# Fitting a helical minibinder to a DNA repair methyltransferase

This site on methylated-DNA--[protein]-cysteine S-methyltransferase posed a mixed chemical problem. Positively charged side chains lay among aromatic rings and exposed backbone, so a binder had to cover nonpolar surface without leaving the neighbouring polar groups cut off from water and short of partners.

The target sequence was: MKAQLLTMSTPDGPFTIIARDGVVLASGWTAVPGELTGQIHPGLLPGEYETVPRLGAVSEAVAEFYAGNPAPAMQVPVLQKSGPFRGHAWDMLRTVAPGHPVTYTEYAELSGNVKAVRAAASACAFNAAALFVPCHRVIRSDGSLGGFRWGLAIKESLLARERQQALLPSAPG

The 67-residue starting binder was: SEEEEARLLDRLQDLTSKFFKEMRGTYPGLFTEEEWDALYDFDDAAQAATSVEELFDAAEELRERLQ

Structure prediction before any mutation:
């Protein structure tokens, strides 16, 4: 089955999603799909792509995030492949609450080995599914941002939005 | 010393990460799926290593899986 490709406008610029059967394989703040396909494990790499105007719940979750509701993005199915530590680390990253970022050391501990801070940082660097696997929520212990594939300005914007949401009362009204 | 080993480990981990990224970015078609599985497992284990011995163990596992 073909993978679906969508680029949508966001306040942080164009955001591109590659999904197959409603499952995100890669995403990031770029209008260039080649910047995403290079991050997908070769065994998961789609052979064919179809550009679509929407991706159902997947694109709705992105729109919801920017409308002030970050929760739907964590419900979107994601498929990434790597070794067992990194795969587990990605699973644990989805449990980090918006507005409550963790340090790289805390993320390493959450991922099962407090000594493996480099491996935790590597999990962030190799994350193909930005926003849906929220590697932007991992920062340095001194409060500085560390790295982010899509640029520190975007990382700061995401964190600021999530902080603002953690402070506001939720809908319905 | 332990400080010297930690610095060596850090440099080796950095080198392996850069090498892995280059291979993935430049030569994605060079390896079979099984070989890529071995390379991804290697990089994962190498970055999680807490000693030079653990890193070398991961490299030996890769060597065996590649042939």
């Amino acid at each position: 089955m073909k993978a679906q490709l969508l680029t949508m406008s966001t306040p942080d610029g164009p955001f591109t999603i590659i999904a197959r059967d409603g499952v995100v394989l890669a995403s990031g703040w770029t209008a260039v799909p080649g910047e995403l396909t290079g991050q997908i494990h070769p065994g998961l790499l789609p052979g064919e792509y179809e550009t679509v105007p929407r991706l159902g719940a997947v694109s709705e979750a992105v729109a919801e995030f920017y409308a002030g509701n970050p929760a739907p993005a964590m419900q979107v199915p994601v498929l990434q492949k790597s070794g067992p530590f990194r795969g587990h680390a990605w699973d644990m990253l989805r449990t980090v609450a918006p507005g409550h970022p963790v340090t790289y050391t805390e993320y390493a501990e959450l991922s099962g080995n407090v000594k493996a801070v480099r491996a935790a940082a590597s999990a962030c660097a190799f994350n193909a599914a930005a926003l849906f696997v929220p590697c932007h929520r991992v920062i340095r212990s001194d409060g500085s941002l560390g790295g982010f594939r899509w640029g520190l300005a975007i990382k700061e914007s995401l964190l600021a939005r999530e902080r603002q949401q953690a402070l506001l009362p939720s809908a319905p009204g | 010393s332990e400080e010297e080993e930690a610095r060596l480990l850090d440099r080796l981990q950095d080198l392996t990460s850069k090498f892995f990224k280059e291979m993935r970015g430049t030569y994605p078609g060079l390896f079979t799926e099984e070989e890529w599985d071995a390379l991804y497992d290697f990089d994962d284990a190498a970055q999680a290593a807490t000693s030079v011995e653990e890193l070398f163990d991961a490299a030996e596992e890769l060597r065996e899986r590649l042939q």

The binder's first helix lay against the target's Arg118 and Phe126. Its second ran from the target's His41 and Pro42, past the stretch from Lys81 to Arg86, to Ala119. Each trial edited the current lead, meaning the best binder so far, beginning with the starting design. All structures and binding outcomes here were computational estimates, and none was measured.

## The middle of the second helix

Trial 1 changed Tyr40 to Trp and Asp43 to Glu, for a large predicted loss. Trp40 still rested on the target's His41, Pro42 and Ser82, but Glu43 only grazed the target's Arg86, with which Asp43 had formed a salt bridge. The binder's Lys21 also left the target's Phe126. The bulkier ring may have shifted the binder, although neither edit was tested alone.

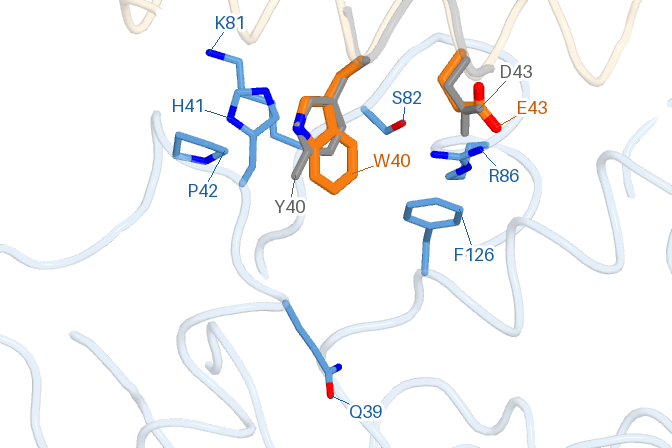
Tyr40 to Trp and Asp43 to Glu, with old side chains in gray, new ones in orange, and target residues including His41, Pro42 and Arg86 in blue. Throughout, dashed lines are the polar contacts of just the one model drawn; some don't hold up in repeat predictions, and the text doesn't count them.

Trial 2, Tyr40 to Leu with Asp44 to Glu, also brought a large predicted loss. The variant could not be placed reliably on the target. Asp44 had hydrogen-bonded to the backbone of the target's Phe85 and Arg86, near the start of a helix, where exposed amides often welcome a carboxylate. Glutamate's extra carbon may have spoiled that geometry, while leucine removed the broad ring at position 40.

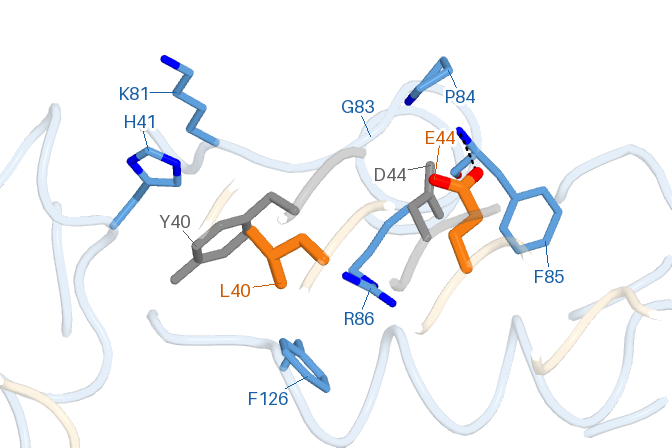
Tyr40 to Leu and Asp44 to Glu, with the target's His41, Gly83, Phe85 and Arg86.

## The first helix and the target's Phe126

In trial 3, Asp14 to Asn and Arg24 to Gln gave a predicted loss. Asn14 gained a hydrogen bond to the target's Arg118, which Asp14 had hardly reached. Gln24 removed a positive charge near the target's Arg149, but gave up arginine's packing against the target's Phe126. The shorter reach at position 24 may have outweighed both apparent benefits.

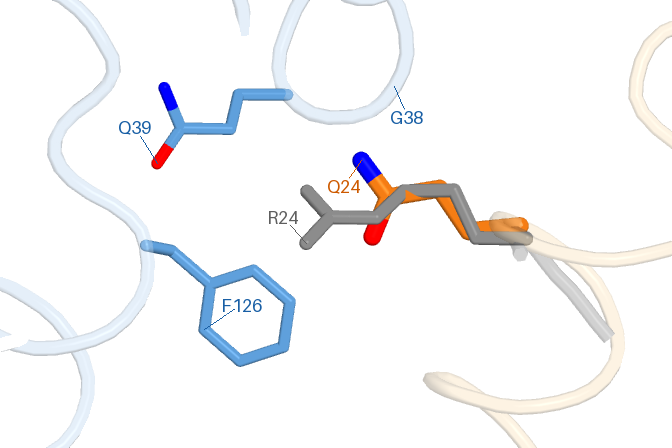
Arg24 to Gln, beside the target's Gly38, Gln39 and Phe126.

Trial 4 changed Phe20 to Arg and Gly25 to Ala, and a predicted gain made this the current lead. Arg20 lay against the target's Phe126 as phenylalanine had, despite the like charge of the target's Arg86 nearby. Position 25 had no consistent contact before or after, though alanine generally steadies a helix better than glycine.

The unedited binder residue Arg24, meanwhile, left Phe126 to pack against the target's Gly38 and hydrogen-bond to its backbone at Thr37 and Ile40. That rearrangement may explain the gain, but either edit could have prompted it.

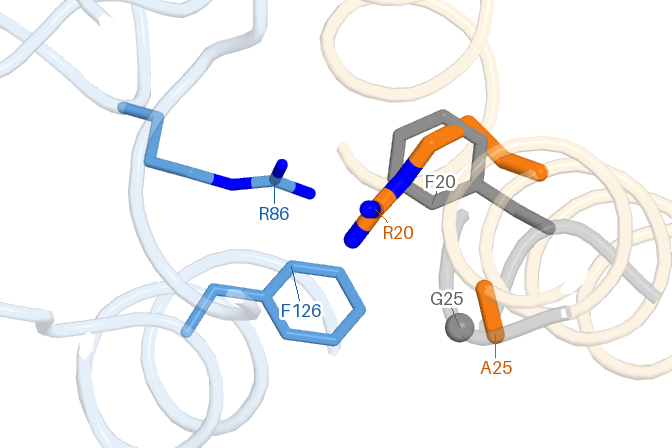
Phe20 to Arg and Gly25 to Ala, with the target's Arg86 and Phe126.

## Around the target's Pro42 and Arg86

Trial 5 made the single edit Arg24 to Met, and the predicted loss was large. Arg24 had combined its backbone hydrogen bonds with packing on the target's Gly38 and Pro42, whereas the variant had no dependable binding arrangement. Methionine is long and flexible, but its side chain cannot donate hydrogen bonds, which suggested that arginine's polar tip mattered.

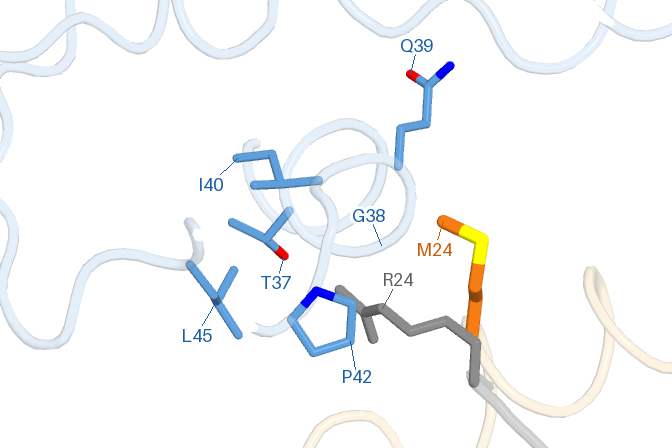
Arg24 to Met, among the target's Thr37, Gly38, Ile40 and Pro42.

Tyr40 to Arg, alone in trial 6, produced a large predicted loss. The modelled complex was too uncertain for new contacts to be read. Tyrosine had offered a rigid, flat face to the target's His41, Pro42 and Ser82. Arginine probably fitted that surface less well, and would have added positive charge near the target's Lys81.

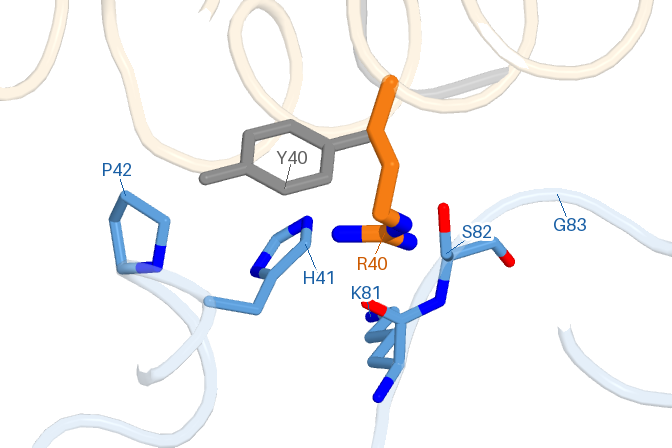
Tyr40 to Arg, overlaid on the earlier design's pose beside the target's His41, Pro42, Lys81 and Ser82.

Trial 7 paired Lys21 to Arg with Asp43 to Ser and ended in a large predicted loss. No reliable placement emerged. Position 21, which had touched the target's Phe126, kept its charge, but serine could not replace Asp43's salt bridge to the target's Arg86. The missing acid was a plausible cause, though the bulkier tip of Arg21 may have contributed.

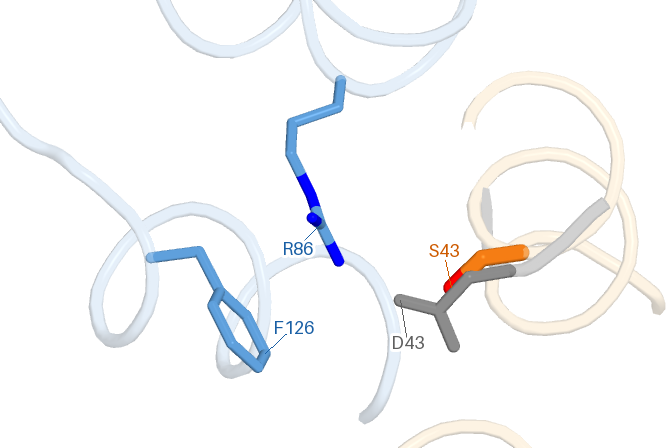
Asp43 to Ser, with the target's Arg86 and Phe126.

For trial 8, Pro28 to Val and Tyr40 to Leu, the result was a large predicted loss. The binder's position on the target became uncertain. Its loop residue Pro28 had only brushed the target's Pro42, whereas Tyr40 had packed there. This second loss involving Leu40 hinted that a branched aliphatic group could not replace the ring, although removing proline might also have loosened the loop.

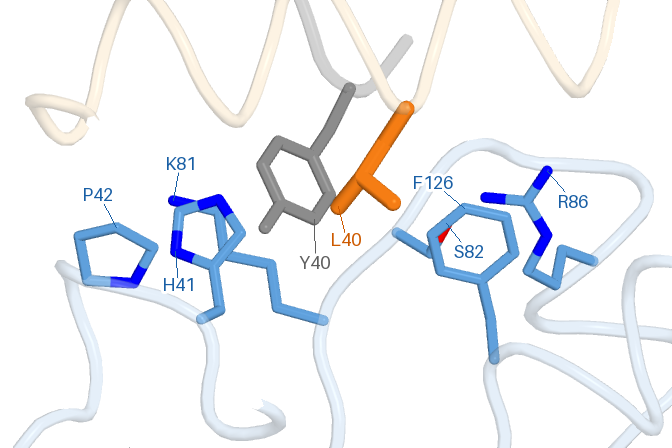
Tyr40 to Leu, near the target's His41, Pro42, Lys81 and Ser82.

## Along the second helix, from the target's Phe85 to its Gly43

Trial 9 changed only Ala48 to Leu and yielded a predicted gain. Alanine had scarcely reached the target's Phe85, Asn113, Ala116 and Ala119, while leucine settled against Phe85 and Ala119. The larger side chain probably buried nonpolar surface that a methyl group had left open. Leu48 joined Arg20 and Ala25 in the current lead.

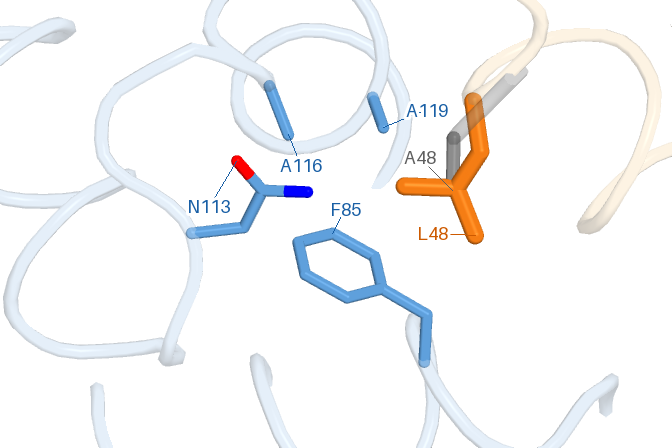
Ala48 to Leu, among the target's Phe85, Asn113, Ala116 and Ala119.

Asp41 to Tyr and Asp43 to Ile together caused a large predicted loss in trial 10. The complex could not be modelled with confidence. The binder's Asp41 had only skimmed the target's Ser82, Gly83 and Pro84, so a large ring might have crowded that turn. Isoleucine also removed the charged partner of the target's Arg86, and the two effects could not be separated.

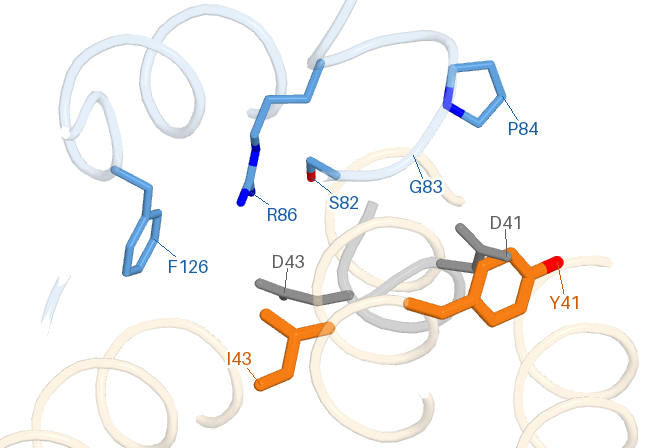
Asp41 to Tyr and Asp43 to Ile, with the target's Ser82, Gly83, Pro84 and Arg86.

Trial 11 combined Glu33 to Ile with Asp43 to Glu for a predicted gain, and both entered the current lead. Ile33 gave up a salt bridge to the target's Lys81, kept contact with its Gly43 and added packing on its Pro42. Glu43 preserved the salt bridge to the target's Arg86, although the binder's Asp44 stopped packing against that residue.

Exposed salt bridges compete with water, so trading one for nonpolar contact may have paid off, though neither edit was isolated. Glu43's acceptance here also made Trp40 the likelier source of trouble in trial 1.

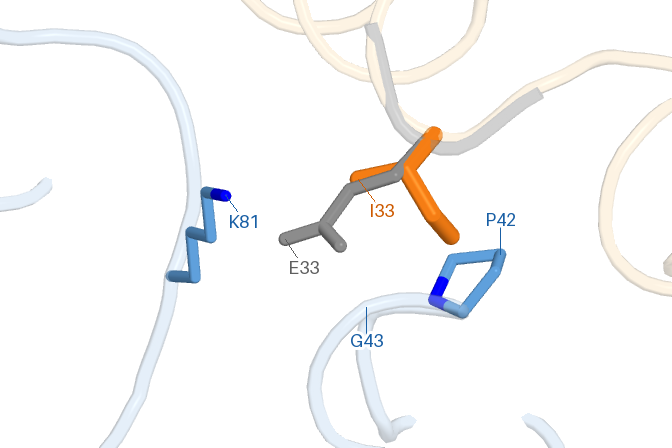
Glu33 to Ile, beside the target's Pro42, Gly43 and Lys81.

In trial 12, Glu43 to Arg and Asp44 to Glu led to a large predicted loss. No trustworthy picture of the new contacts emerged. Arg43 would have set a positive charge against the target's Arg86, and Glu44 lengthened a side chain that had been bonded to the target's backbone. Either could have disrupted the centre of the interface.

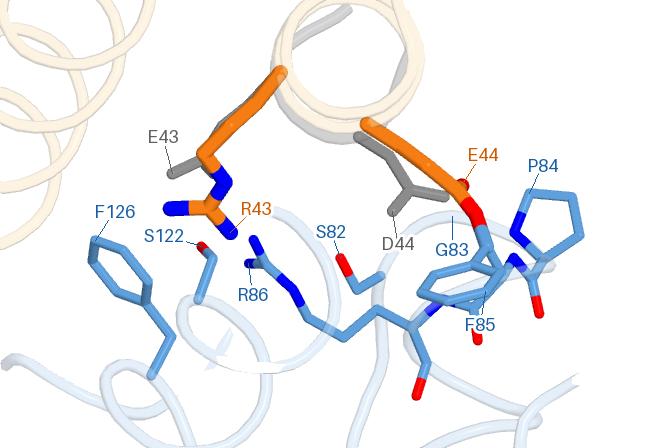
Glu43 to Arg and Asp44 to Glu, with the target's Gly83, Phe85, Arg86 and Phe126.

Trial 13 tested Leu48 to Asn by itself, giving a predicted loss. Asn48 still touched the target's Phe85 and hydrogen-bonded to its Asn113, but no longer packed on its Ala119. Elsewhere, the binder's Gln47 gained a hydrogen bond to the target's Ser122, binder Asp44 regained packing on target Arg86, and binder Ser17 left target Phe126. The new hydrogen bonds apparently did not repay the lost nonpolar contact, perhaps because polar groups must shed water to form them.

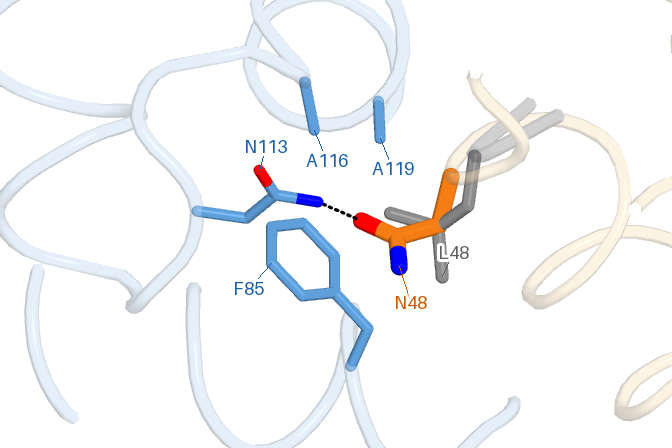
Leu48 to Asn, among the target's Phe85, Asn113, Ala116 and Ala119.

## The target's arginines and exposed backbone

Trial 14, Asp14 to Ala with Ile33 to Leu, left predicted binding essentially unchanged, and neither edit was kept. Leucine covered the target's Pro42 and Gly43 as isoleucine had. Ala14 lost the salt bridge that Asp14 by then made with the target's Arg118, while the binder's Asp10 gained a backbone hydrogen bond with that arginine. The binder's Arg20 also slipped off the target's Phe126. The bridge from position 14 therefore seemed dispensable in this combination.

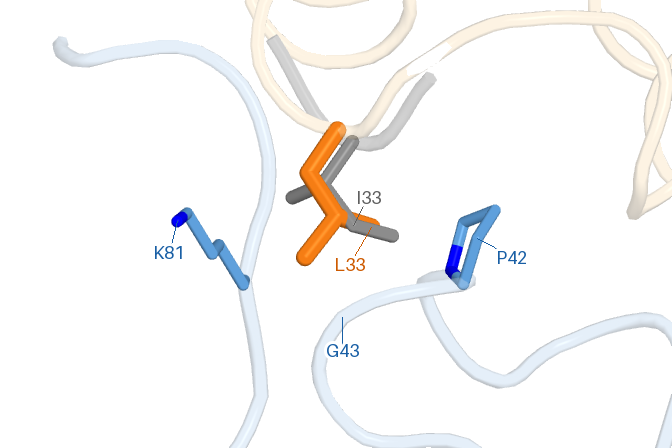
Ile33 to Leu, beside the target's Pro42, Gly43 and Lys81.

Pro28 to Glu and Asp44 to Val gave a large predicted loss in trial 15. The variant found no convincing placement. The binder's Pro28 had made little contact, but valine's side chain could not accept the hydrogen bonds that Asp44 had received from the backbone of the target's Phe85 and Arg86. That was the more direct explanation, although a change in the binder's loop remained possible.

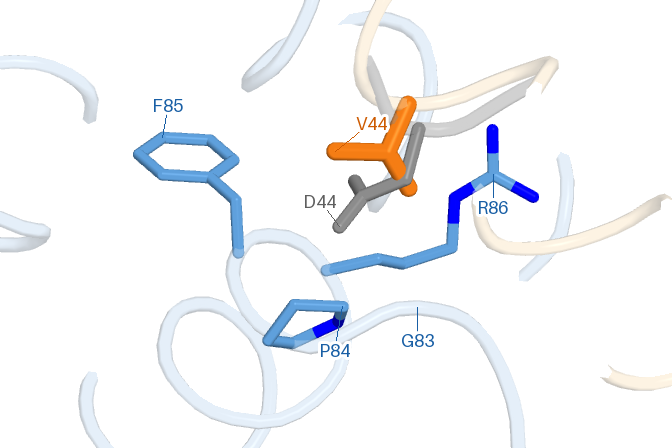
Asp44 to Val, overlaid on the earlier design's pose beside the target's Gly83, Pro84, Phe85 and Arg86.

Trial 16 introduced Asp14 to Glu and Glu43 to Ile, with a large predicted loss. How this variant would sit was unclear. The old side chains had formed salt bridges with the target's Arg118 and Arg86, respectively. Since position 14 stayed acidic and had already tolerated alanine, removing the charge at position 43 was the likelier cause.

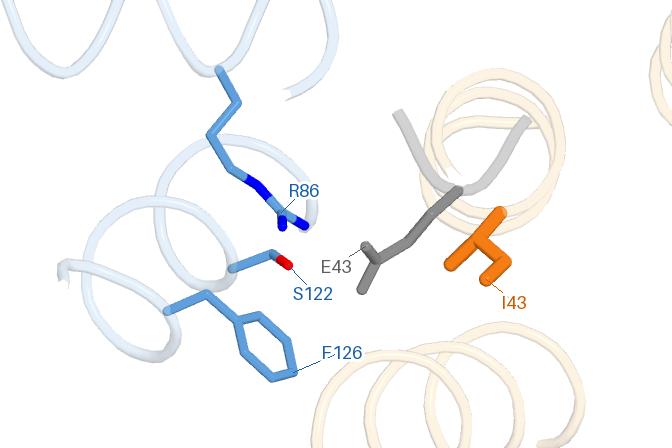
Glu43 to Ile, overlaid on the earlier design's pose with the target's Arg86, Ser122 and Phe126.

With Gln13 to Ile and Asp44 to Asn, trial 17 showed a large predicted loss. Ile13 still lay against the target's Arg118 but lost the hydrogen bond to it. Asn44 retained aspartate's packing and backbone hydrogen bonds, and the binder's Gln47 added contact with the target's Ser122. These modest changes did not explain so large a loss. Aspartate's negative charge may have mattered at the partly positive start of the target's helix, but the paired edits left that unresolved.

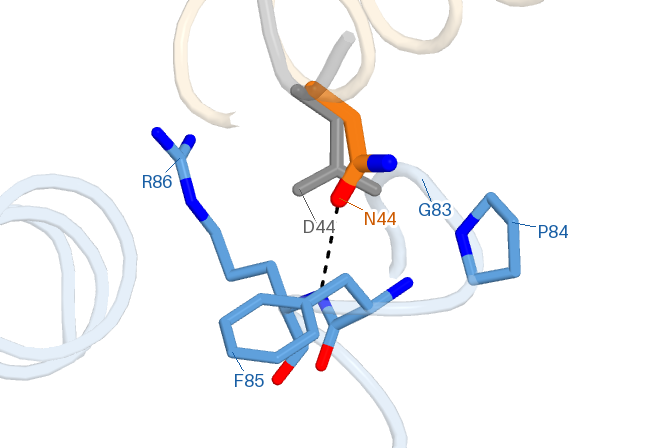
Asp44 to Asn, with the target's Gly83, Pro84, Phe85 and Arg86.

Trial 18 changed Arg24 to Phe and gave a predicted loss. The ring kept the packing on the target's Gly38 and Pro42 but could not hydrogen-bond to its backbone at Thr37 and Ile40. The binder's Ser17 and Arg20 also lost their packing on the target's Phe126. Phenylalanine cost less than methionine had, yet both results suggested that nonpolar bulk could not replace arginine's hydrogen bonds.

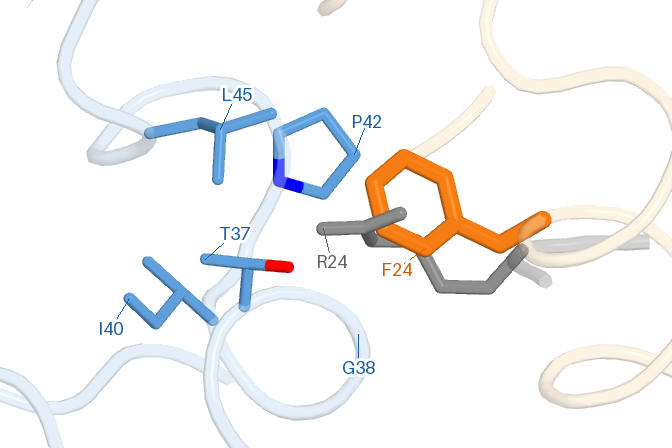
Arg24 to Phe, among the target's Thr37, Gly38, Ile40 and Pro42.

## The interface as a whole

The best design was the one from trial 11, carrying Phe20 to Arg, Gly25 to Ala, Glu33 to Ile, Asp43 to Glu and Ala48 to Leu. It showed a large predicted gain over the start, with a confidently modelled interface.

Its sequence was: SEEEEARLLDRLQDLTSKFRKEMRATYPGLFTIEEWDALYDFEDAAQLATSVEELFDAAEELRERLQ

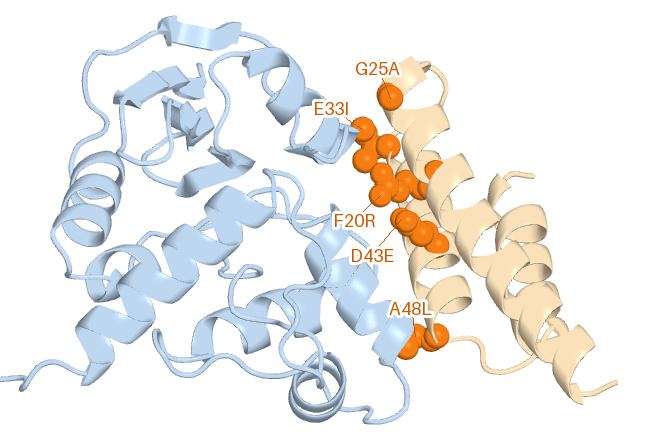
The whole final complex, with the target in pale blue, the binder in pale orange and side chains that differ from the start as orange spheres.

At the binder's centre, the predictions favored Tyr40 against the target's His41 and Pro42, an acid at position 43 facing the target's Arg86, and Asp44 on the backbone of the target's Phe85 and Arg86. On the flanks they favored Arg24 donating hydrogen bonds to the target's backbone, Leu48 covering the target's Phe85 and Ala119 and, less certainly, isoleucine or leucine at position 33.

Single edits argued against nonpolar replacements for Arg24, arginine at position 40, and alanine or asparagine at position 48. Paired edits cautioned more tentatively against other replacements for Tyr40, removing the acid at position 43, and altering the length or charge of Asp44. Overall, the predictions favored preserving these anchors while adding nonpolar contact at the ends of the second helix.